Researcher: The target is the epsilon subunit of F0F1 ATP synthase from Bdellovibrionales, and the site is a patch of strands and their adjoining loops.

Target sequence: MQLSLISPDKLVFNNKAVSSIAVVSTEGCLQVLKGHAPLLTTLGKGALKFYDINKKAFSSYFVEGGYLEVSPQGNVLILAETLKD

Starting antibody Fv: VH: EVQLQESGPSLVKPSQTLSLTCSVTGDSVSSNYWSWIRKFPGNKLEYMGYIDNEGETAYHPSLKSRISITRDTSKNQHYLQLSSVTTEDTATYYCANNFTGYWGEGTLVTVSA VL: DIVLTQSPATLSVTPGDSVSLSCRASQSVDNYLHWYQQKSHESPRLLIKYAKYRASGIPSRFSGSGSGTDFTLSINSVETEDFGMYFCQQSYNDVYTFGGGTKLEIK

Modeller: Every structure and binding outcome here is a computed prediction, with nothing measured. Numbering is sequential along each chain. Binder residues carry VH or VL, and all others are the target's.

Researcher: Does VH Tyr33Phe + VL Lys52His make the association less stable?

Modeller: No, predicted stability is about the same. VH Phe33 still rests against Leu11 but loses Phe13. VL His52 replaces a salt bridge to Glu69 with a hydrogen bond, and VL Asn31 also bonds to Glu69, perhaps compensating. The start remains the running best.

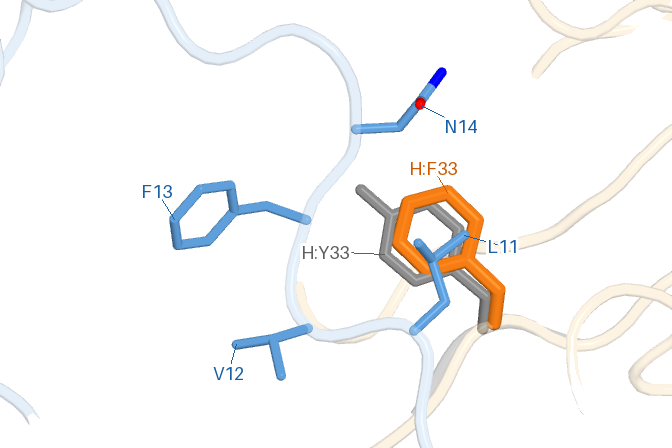
VH Tyr33Phe near target Leu11 and Phe13, with the old side chain gray, the new one orange and target residues blue. Dashes in these pictures mark polar contacts in a single prediction; a bond that most other predictions lack is treated as absent in the text.

Researcher: How does VL Tyr32Phe + VL Tyr53Lys + VL Tyr96Phe affect binding?

Modeller: Negatively, by a large predicted margin, with no reliable bound structure. VL Phe32 lacks the hydroxyl for hydrogen bonding near Ser4 and Asn15, and VL Lys53 removes a ring lying against Tyr67, Leu77 and Leu79. VL Tyr96 only grazes Asn14.

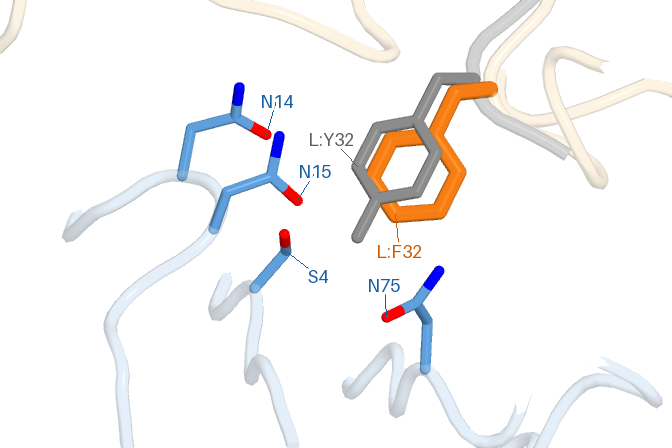
VL Tyr32Phe near target Ser4, Asn14 and Asn15.

Researcher: Would VH Asn32Asp + VL Tyr50His + VL Tyr96Ser hurt how the binder sticks?

Modeller: Yes, it's predicted to hurt badly, and the binder's placement becomes uncertain. VH Asn32 hydrogen-bonds to the backbone of Asp9 and Leu11, so aspartate may cost a donor and repel Asp9. VL Tyr50 covers Ile6 and Leu77, which the smaller, more polar histidine may suit less.

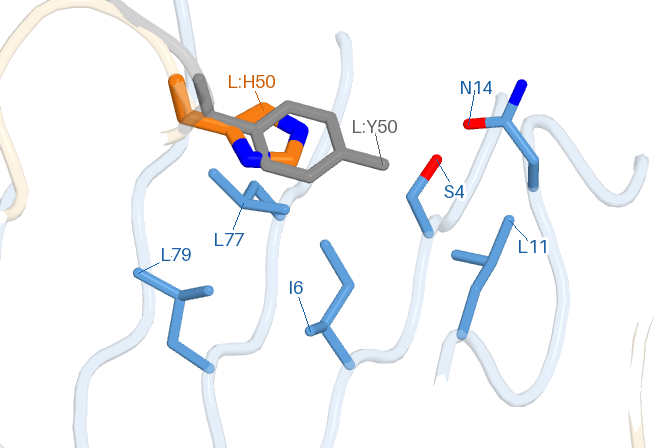
VL Tyr50His near target Ile6, Asn14 and Leu77.

Researcher: If I drop VL Tyr32Leu + VL Tyr53Leu from the panel, do I miss a better binder?

Modeller: No, drop it; predicted binding declines sharply, and no convincing complex forms. Leucine's side chain cannot replace the hydrogen bonds from VL Tyr32 to Ser4 and Asn15, or from VL Tyr53 to Glu69.

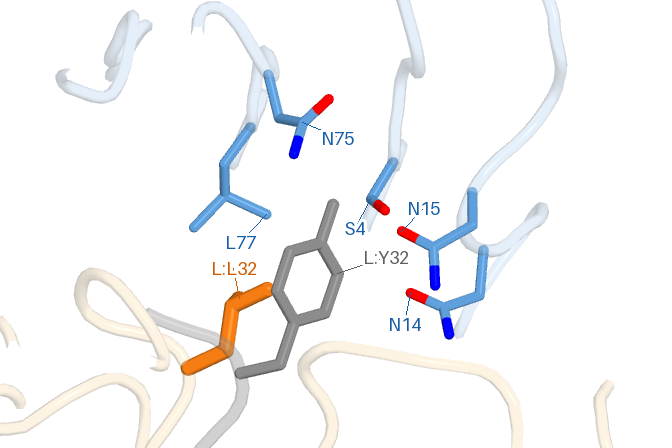
VL Tyr32Leu near target Ser4, Asn14 and Asn15.

Researcher: Does VH Tyr33Leu + VL Tyr32Phe + VL Tyr53Phe destabilize the association?

Modeller: Yes, it's modelled as far less stable, with no trustworthy geometry. Both VL rings survive without their hydroxyls, hinting that hydrogen bonding matters there. But VH Leu33 also removes the ring against Leu11 and Phe13, so the cause isn't isolated.

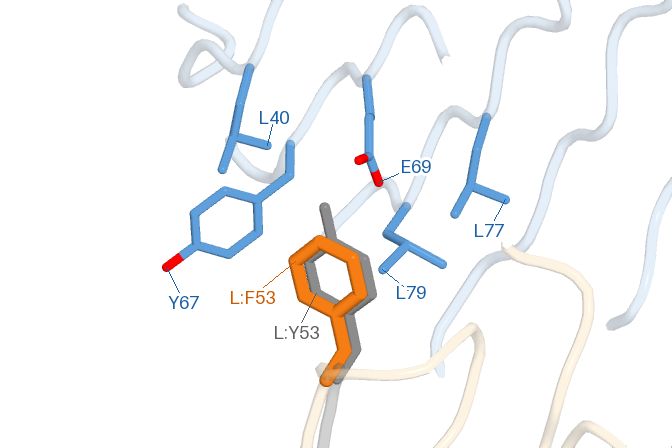
VL Tyr53Phe near target Tyr67, Glu69 and Leu79.

Researcher: What's the effect of VH Asn32Gly + VL Tyr53Leu?

Modeller: Negative, the prediction says. VH Gly32 gives up the bonds to the Asp9 and Leu11 backbone, VL Leu53 keeps only Tyr67, and VL Lys49 leaves Leu79. New hydrogen bonds elsewhere, to Lys10, Asn14 and Asn15, don't make up the difference. Since a complex still forms with VL Leu53, VL Tyr32Leu probably contributes to the double-leucine result.

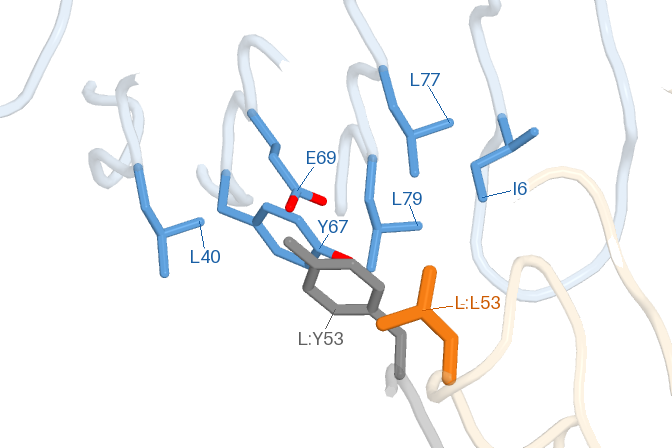
VL Tyr53Leu near target Tyr67, Glu69 and Leu79.

Researcher: Would VL Tyr32Arg + VL Ser91Asn hurt the binder's hold?

Modeller: No, it's predicted to help, actually, and both mutations enter the running best. VL Arg32 loses the ring's packing but keeps the hydrogen bonds to Ser4 and Asn15, suggesting that polar reach matters more than aromaticity here. The backbone of VL Asn91 now bonds to Asn15 as well as Asn14. Either mutation could supply the gain.

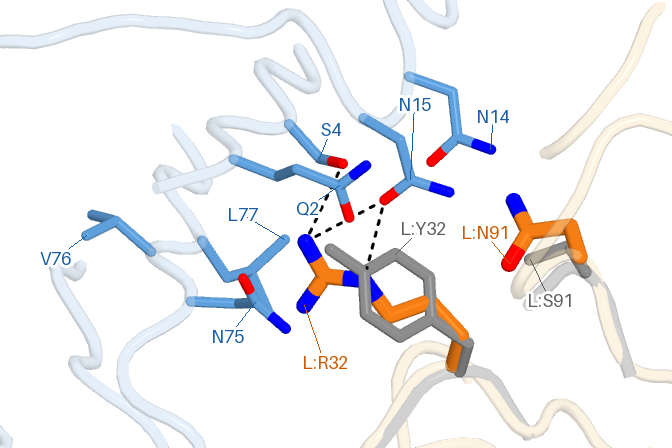
VL Tyr32Arg + VL Ser91Asn near target Ser4, Asn14 and Asn15.

Researcher: Would dropping VH Ser31Arg + VH Thr100Gly + VL Asp30Gly mean missing a better binder?

Modeller: No, computed binding falls steeply, leaving no dependable placement. The glycines remove VH Thr100's packing against Asp9 and Lys10, and the VL Asp30 side chain, at a position bonded to Ser71 and Asn75. VH Arg31 may also put positive charge beside Lys10.

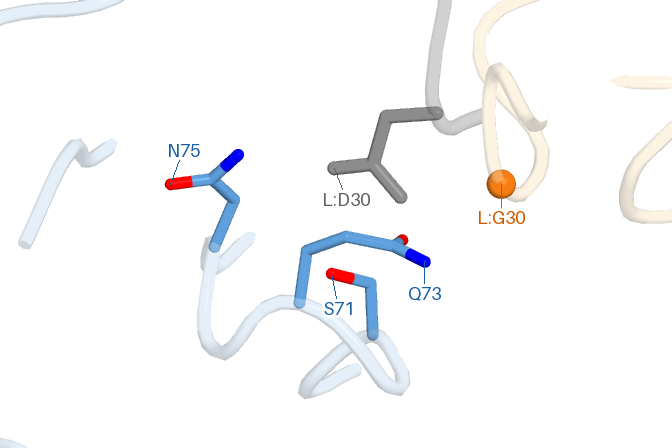
VL Asp30Gly near target Ser71, Gln73 and Asn75.

Researcher: Does VH Phe99Tyr + VL Asp30Leu make the complex less stable?

Modeller: Yes, far less stable in the prediction, and the binder shifts. VH Tyr99 trades Leu11 for Lys16 and bonds to Asn14 through its own backbone. VL Leu30 loses Ser71, Gln73 and Asn75 and merely brushes Glu69. Hydrogen bonds from VL Ser28 to Gln73 and VL Tyr53 to Glu69 disappear too.

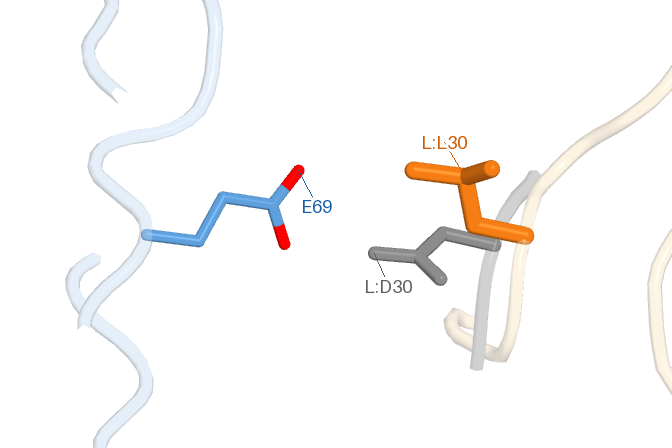
VL Asp30Leu near target Glu69, with the old binder laid onto the new pose.

Researcher: What's the effect of VL Ser28Arg + VL Tyr53Phe + VL Tyr96Gln?

Modeller: Negative, strongly so as modelled, and the new contacts can't be read reliably. VL Phe53 lacks the hydroxyl for Glu69, and bulky arginine may not fit where VL Ser28 bonds to Gln73. VL Tyr96 has little contact to lose.

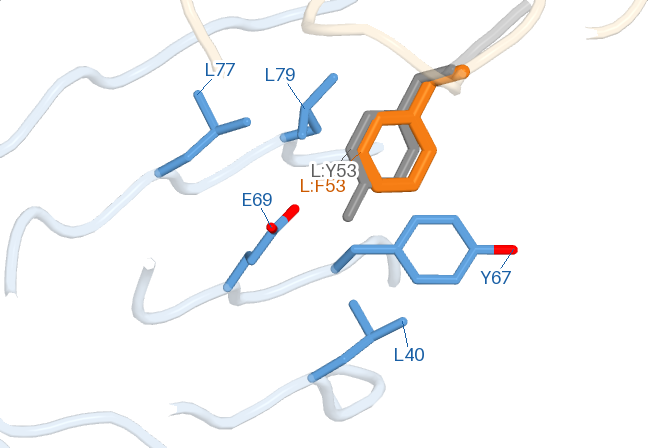
VL Tyr53Phe near target Tyr67 and Glu69, with the variant laid onto the earlier design's pose.

Researcher: Would VH Glu54Tyr + VL Lys49Trp + VL Tyr53Asp hurt binding?

Modeller: Yes, it's expected to hurt greatly, with no credible bound arrangement. VH Tyr54 cannot keep the salt bridge to Lys55, and VL Trp49 may crowd Leu79. VL Asp53 replaces a well-packed ring with a negative charge that probably repels Glu69.

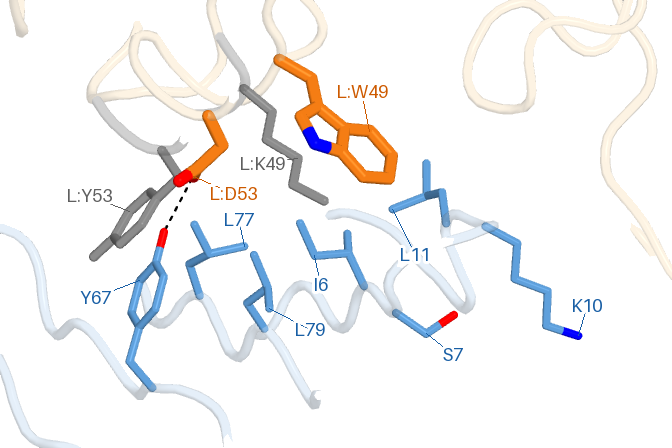
VL Tyr53Asp + VL Lys49Trp near target Tyr67, Leu77 and Leu79.

Researcher: If I leave out VH Asn53His + VL Tyr92Arg, do I miss a better binder?

Modeller: No, it's predicted to bind about the same, so the running best stands. VH His53 skims Val12 just as asparagine does. VL Arg92 keeps its backbone bond to Asn15 and adds a hydrogen bond to Gln2, without evident benefit.

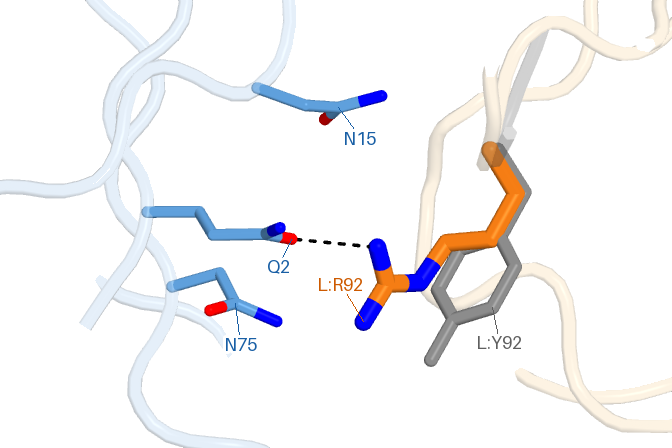
VL Tyr92Arg near target Gln2 and Asn15.

Researcher: Does VH Asn53Gln + VH Thr100Asn + VL Tyr96Asn make the association less stable?

Modeller: No, it's predicted to become far more stable, and all three mutations join the running best. VH Asn100 keeps threonine's packing against Asp9 and Lys10 and adds hydrogen bonds to the backbone of Ser7, Pro8, Lys10 and Leu11. An amide both donates and accepts, which plausibly suits this loop and its flanks.

The longer VH Gln53 goes from skimming Val12 to bonding with the Leu11 and Val12 backbone, and VH Asn32 regains its bond to Leu11. VL Asn96 makes no lasting contact. The VH amides look responsible, but no mutation is isolated.

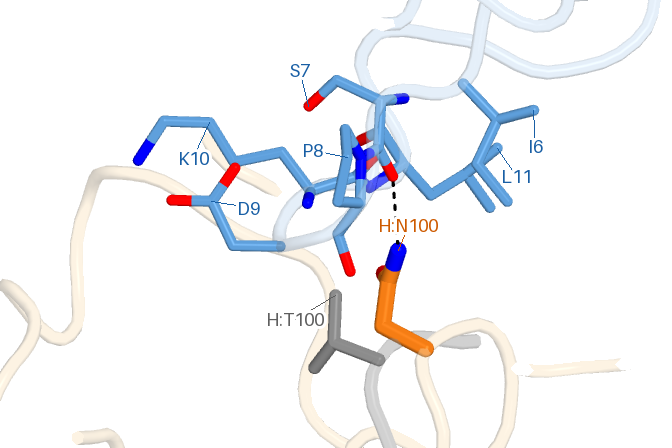
VH Thr100Asn near target Ser7, Pro8, Asp9, Lys10 and Leu11.

Researcher: What's the effect of VH Asn97Tyr + VL Asn31Phe + VL Lys52Asn?

Modeller: Negative, with a large computed loss and no well-defined complex. VL Asn52 cannot form the salt bridge to Glu69. VH Asn97 lightly touches Asp9, as VL Asn31 does Glu69, Ser71 and Leu77, so rings there may lack room.

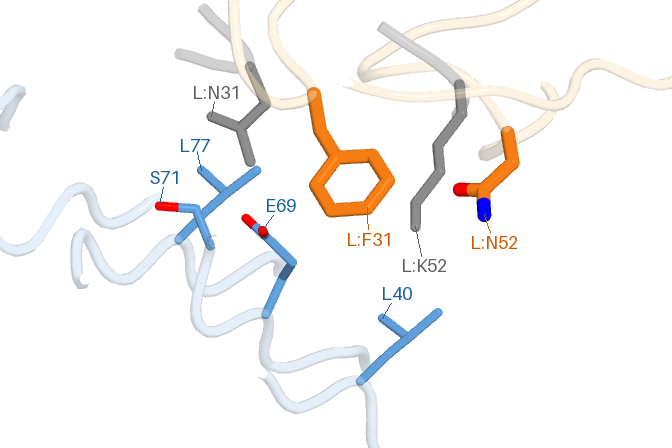
VL Asn31Phe + VL Lys52Asn near target Glu69, Ser71 and Leu77.

Researcher: Would VL Arg32Ser + VL Tyr50Val hurt how it sticks?

Modeller: Yes, it's predicted to hurt severely, and the binding position is unresolved. Serine is probably too short for VL Arg32's bonds to Ser4, Asn15 and the Val76 backbone. Valine likely covers less of Ile6 and Leu77 than VL Tyr50 does.

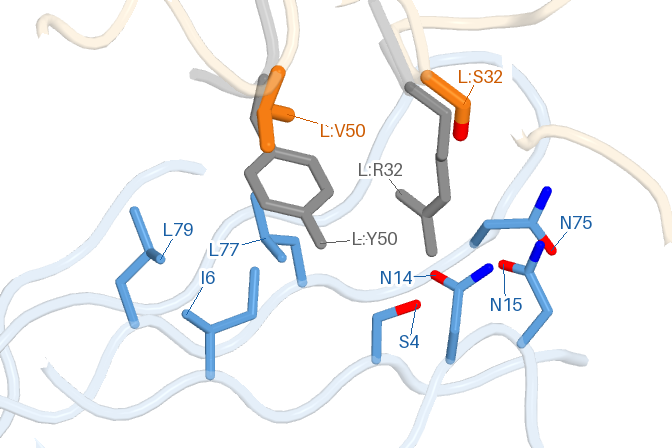
VL Tyr50Val + VL Arg32Ser near target Ser4, Ile6, Asn15 and Leu77.

Researcher: Would dropping VH Tyr102Ser + VL Tyr53His + VL Tyr92Phe cost me a better binder?

Modeller: No, drop it; modelled binding declines greatly. VH Ser102 loses the packing against Asp9. VH Asn100 exchanges its bonds to the Ser7 and Pro8 backbone for Asp9, and VH Asn32 loses Leu11. VL His53 keeps Glu69 and Leu79 but not Tyr67, while VL Phe92 retains its backbone bond to Asn15.

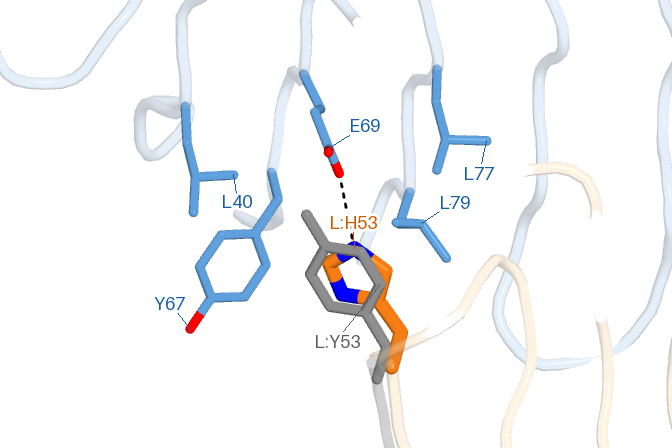
VL Tyr53His near target Tyr67, Glu69 and Leu79.

Researcher: Which design is best overall?

Modeller: The one carrying VH Asn53Gln + VH Thr100Asn + VL Tyr32Arg + VL Ser91Asn + VL Tyr96Asn. It is predicted to bind far better than the start, with a confidently modelled interface.

Its sequence: VH: EVQLQESGPSLVKPSQTLSLTCSVTGDSVSSNYWSWIRKFPGNKLEYMGYIDQEGETAYHPSLKSRISITRDTSKNQHYLQLSSVTTEDTATYYCANNFNGYWGEGTLVTVSA VL: DIVLTQSPATLSVTPGDSVSLSCRASQSVDNRLHWYQQKSHESPRLLIKYAKYRASGIPSRFSGSGSGTDFTLSINSVETEDFGMYFCQQNYNDVNTFGGGTKLEIK

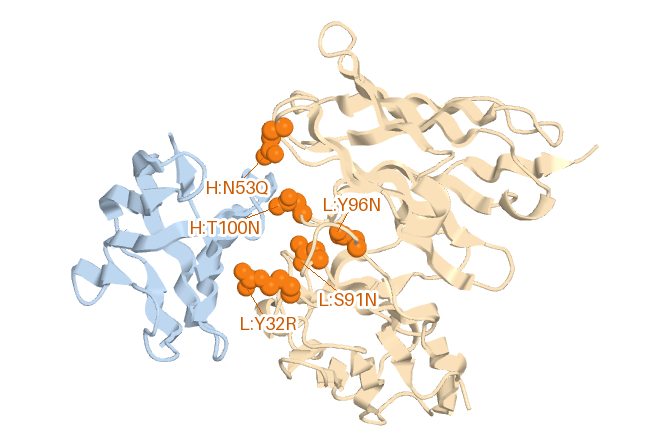
The whole complex, with the target pale blue, the binder pale orange and the mutated side chains as orange spheres.

Researcher: What does this target want from a binder?

Modeller: The predictions favor amides at VH 32, 53 and 100, hydrogen-bonding to the target backbone from Ser7 to Val12. Beside them, rings at VH 33 and 99 cover Leu11, and VH Tyr102 meets Asp9. Across the strands, they favor VL Tyr50 over Ile6 and Leu77, and VL Tyr53 against Tyr67 and Leu79, sharing Glu69 with VL Lys52. They also favor a long hydrogen-bond donor at VL 32 for Ser4 and Asn15, and VL Asp30 for Ser71 and Asn75. VL 91 and 92 bond through their backbones and seem more tolerant.

The predictions argue against shrinking VL Tyr50 or VL Tyr53, stripping polar groups from VL 30, 32 or 53, and placing acids near Asp9 or Glu69. Because the mutations come in groups, each single-position preference remains an inference.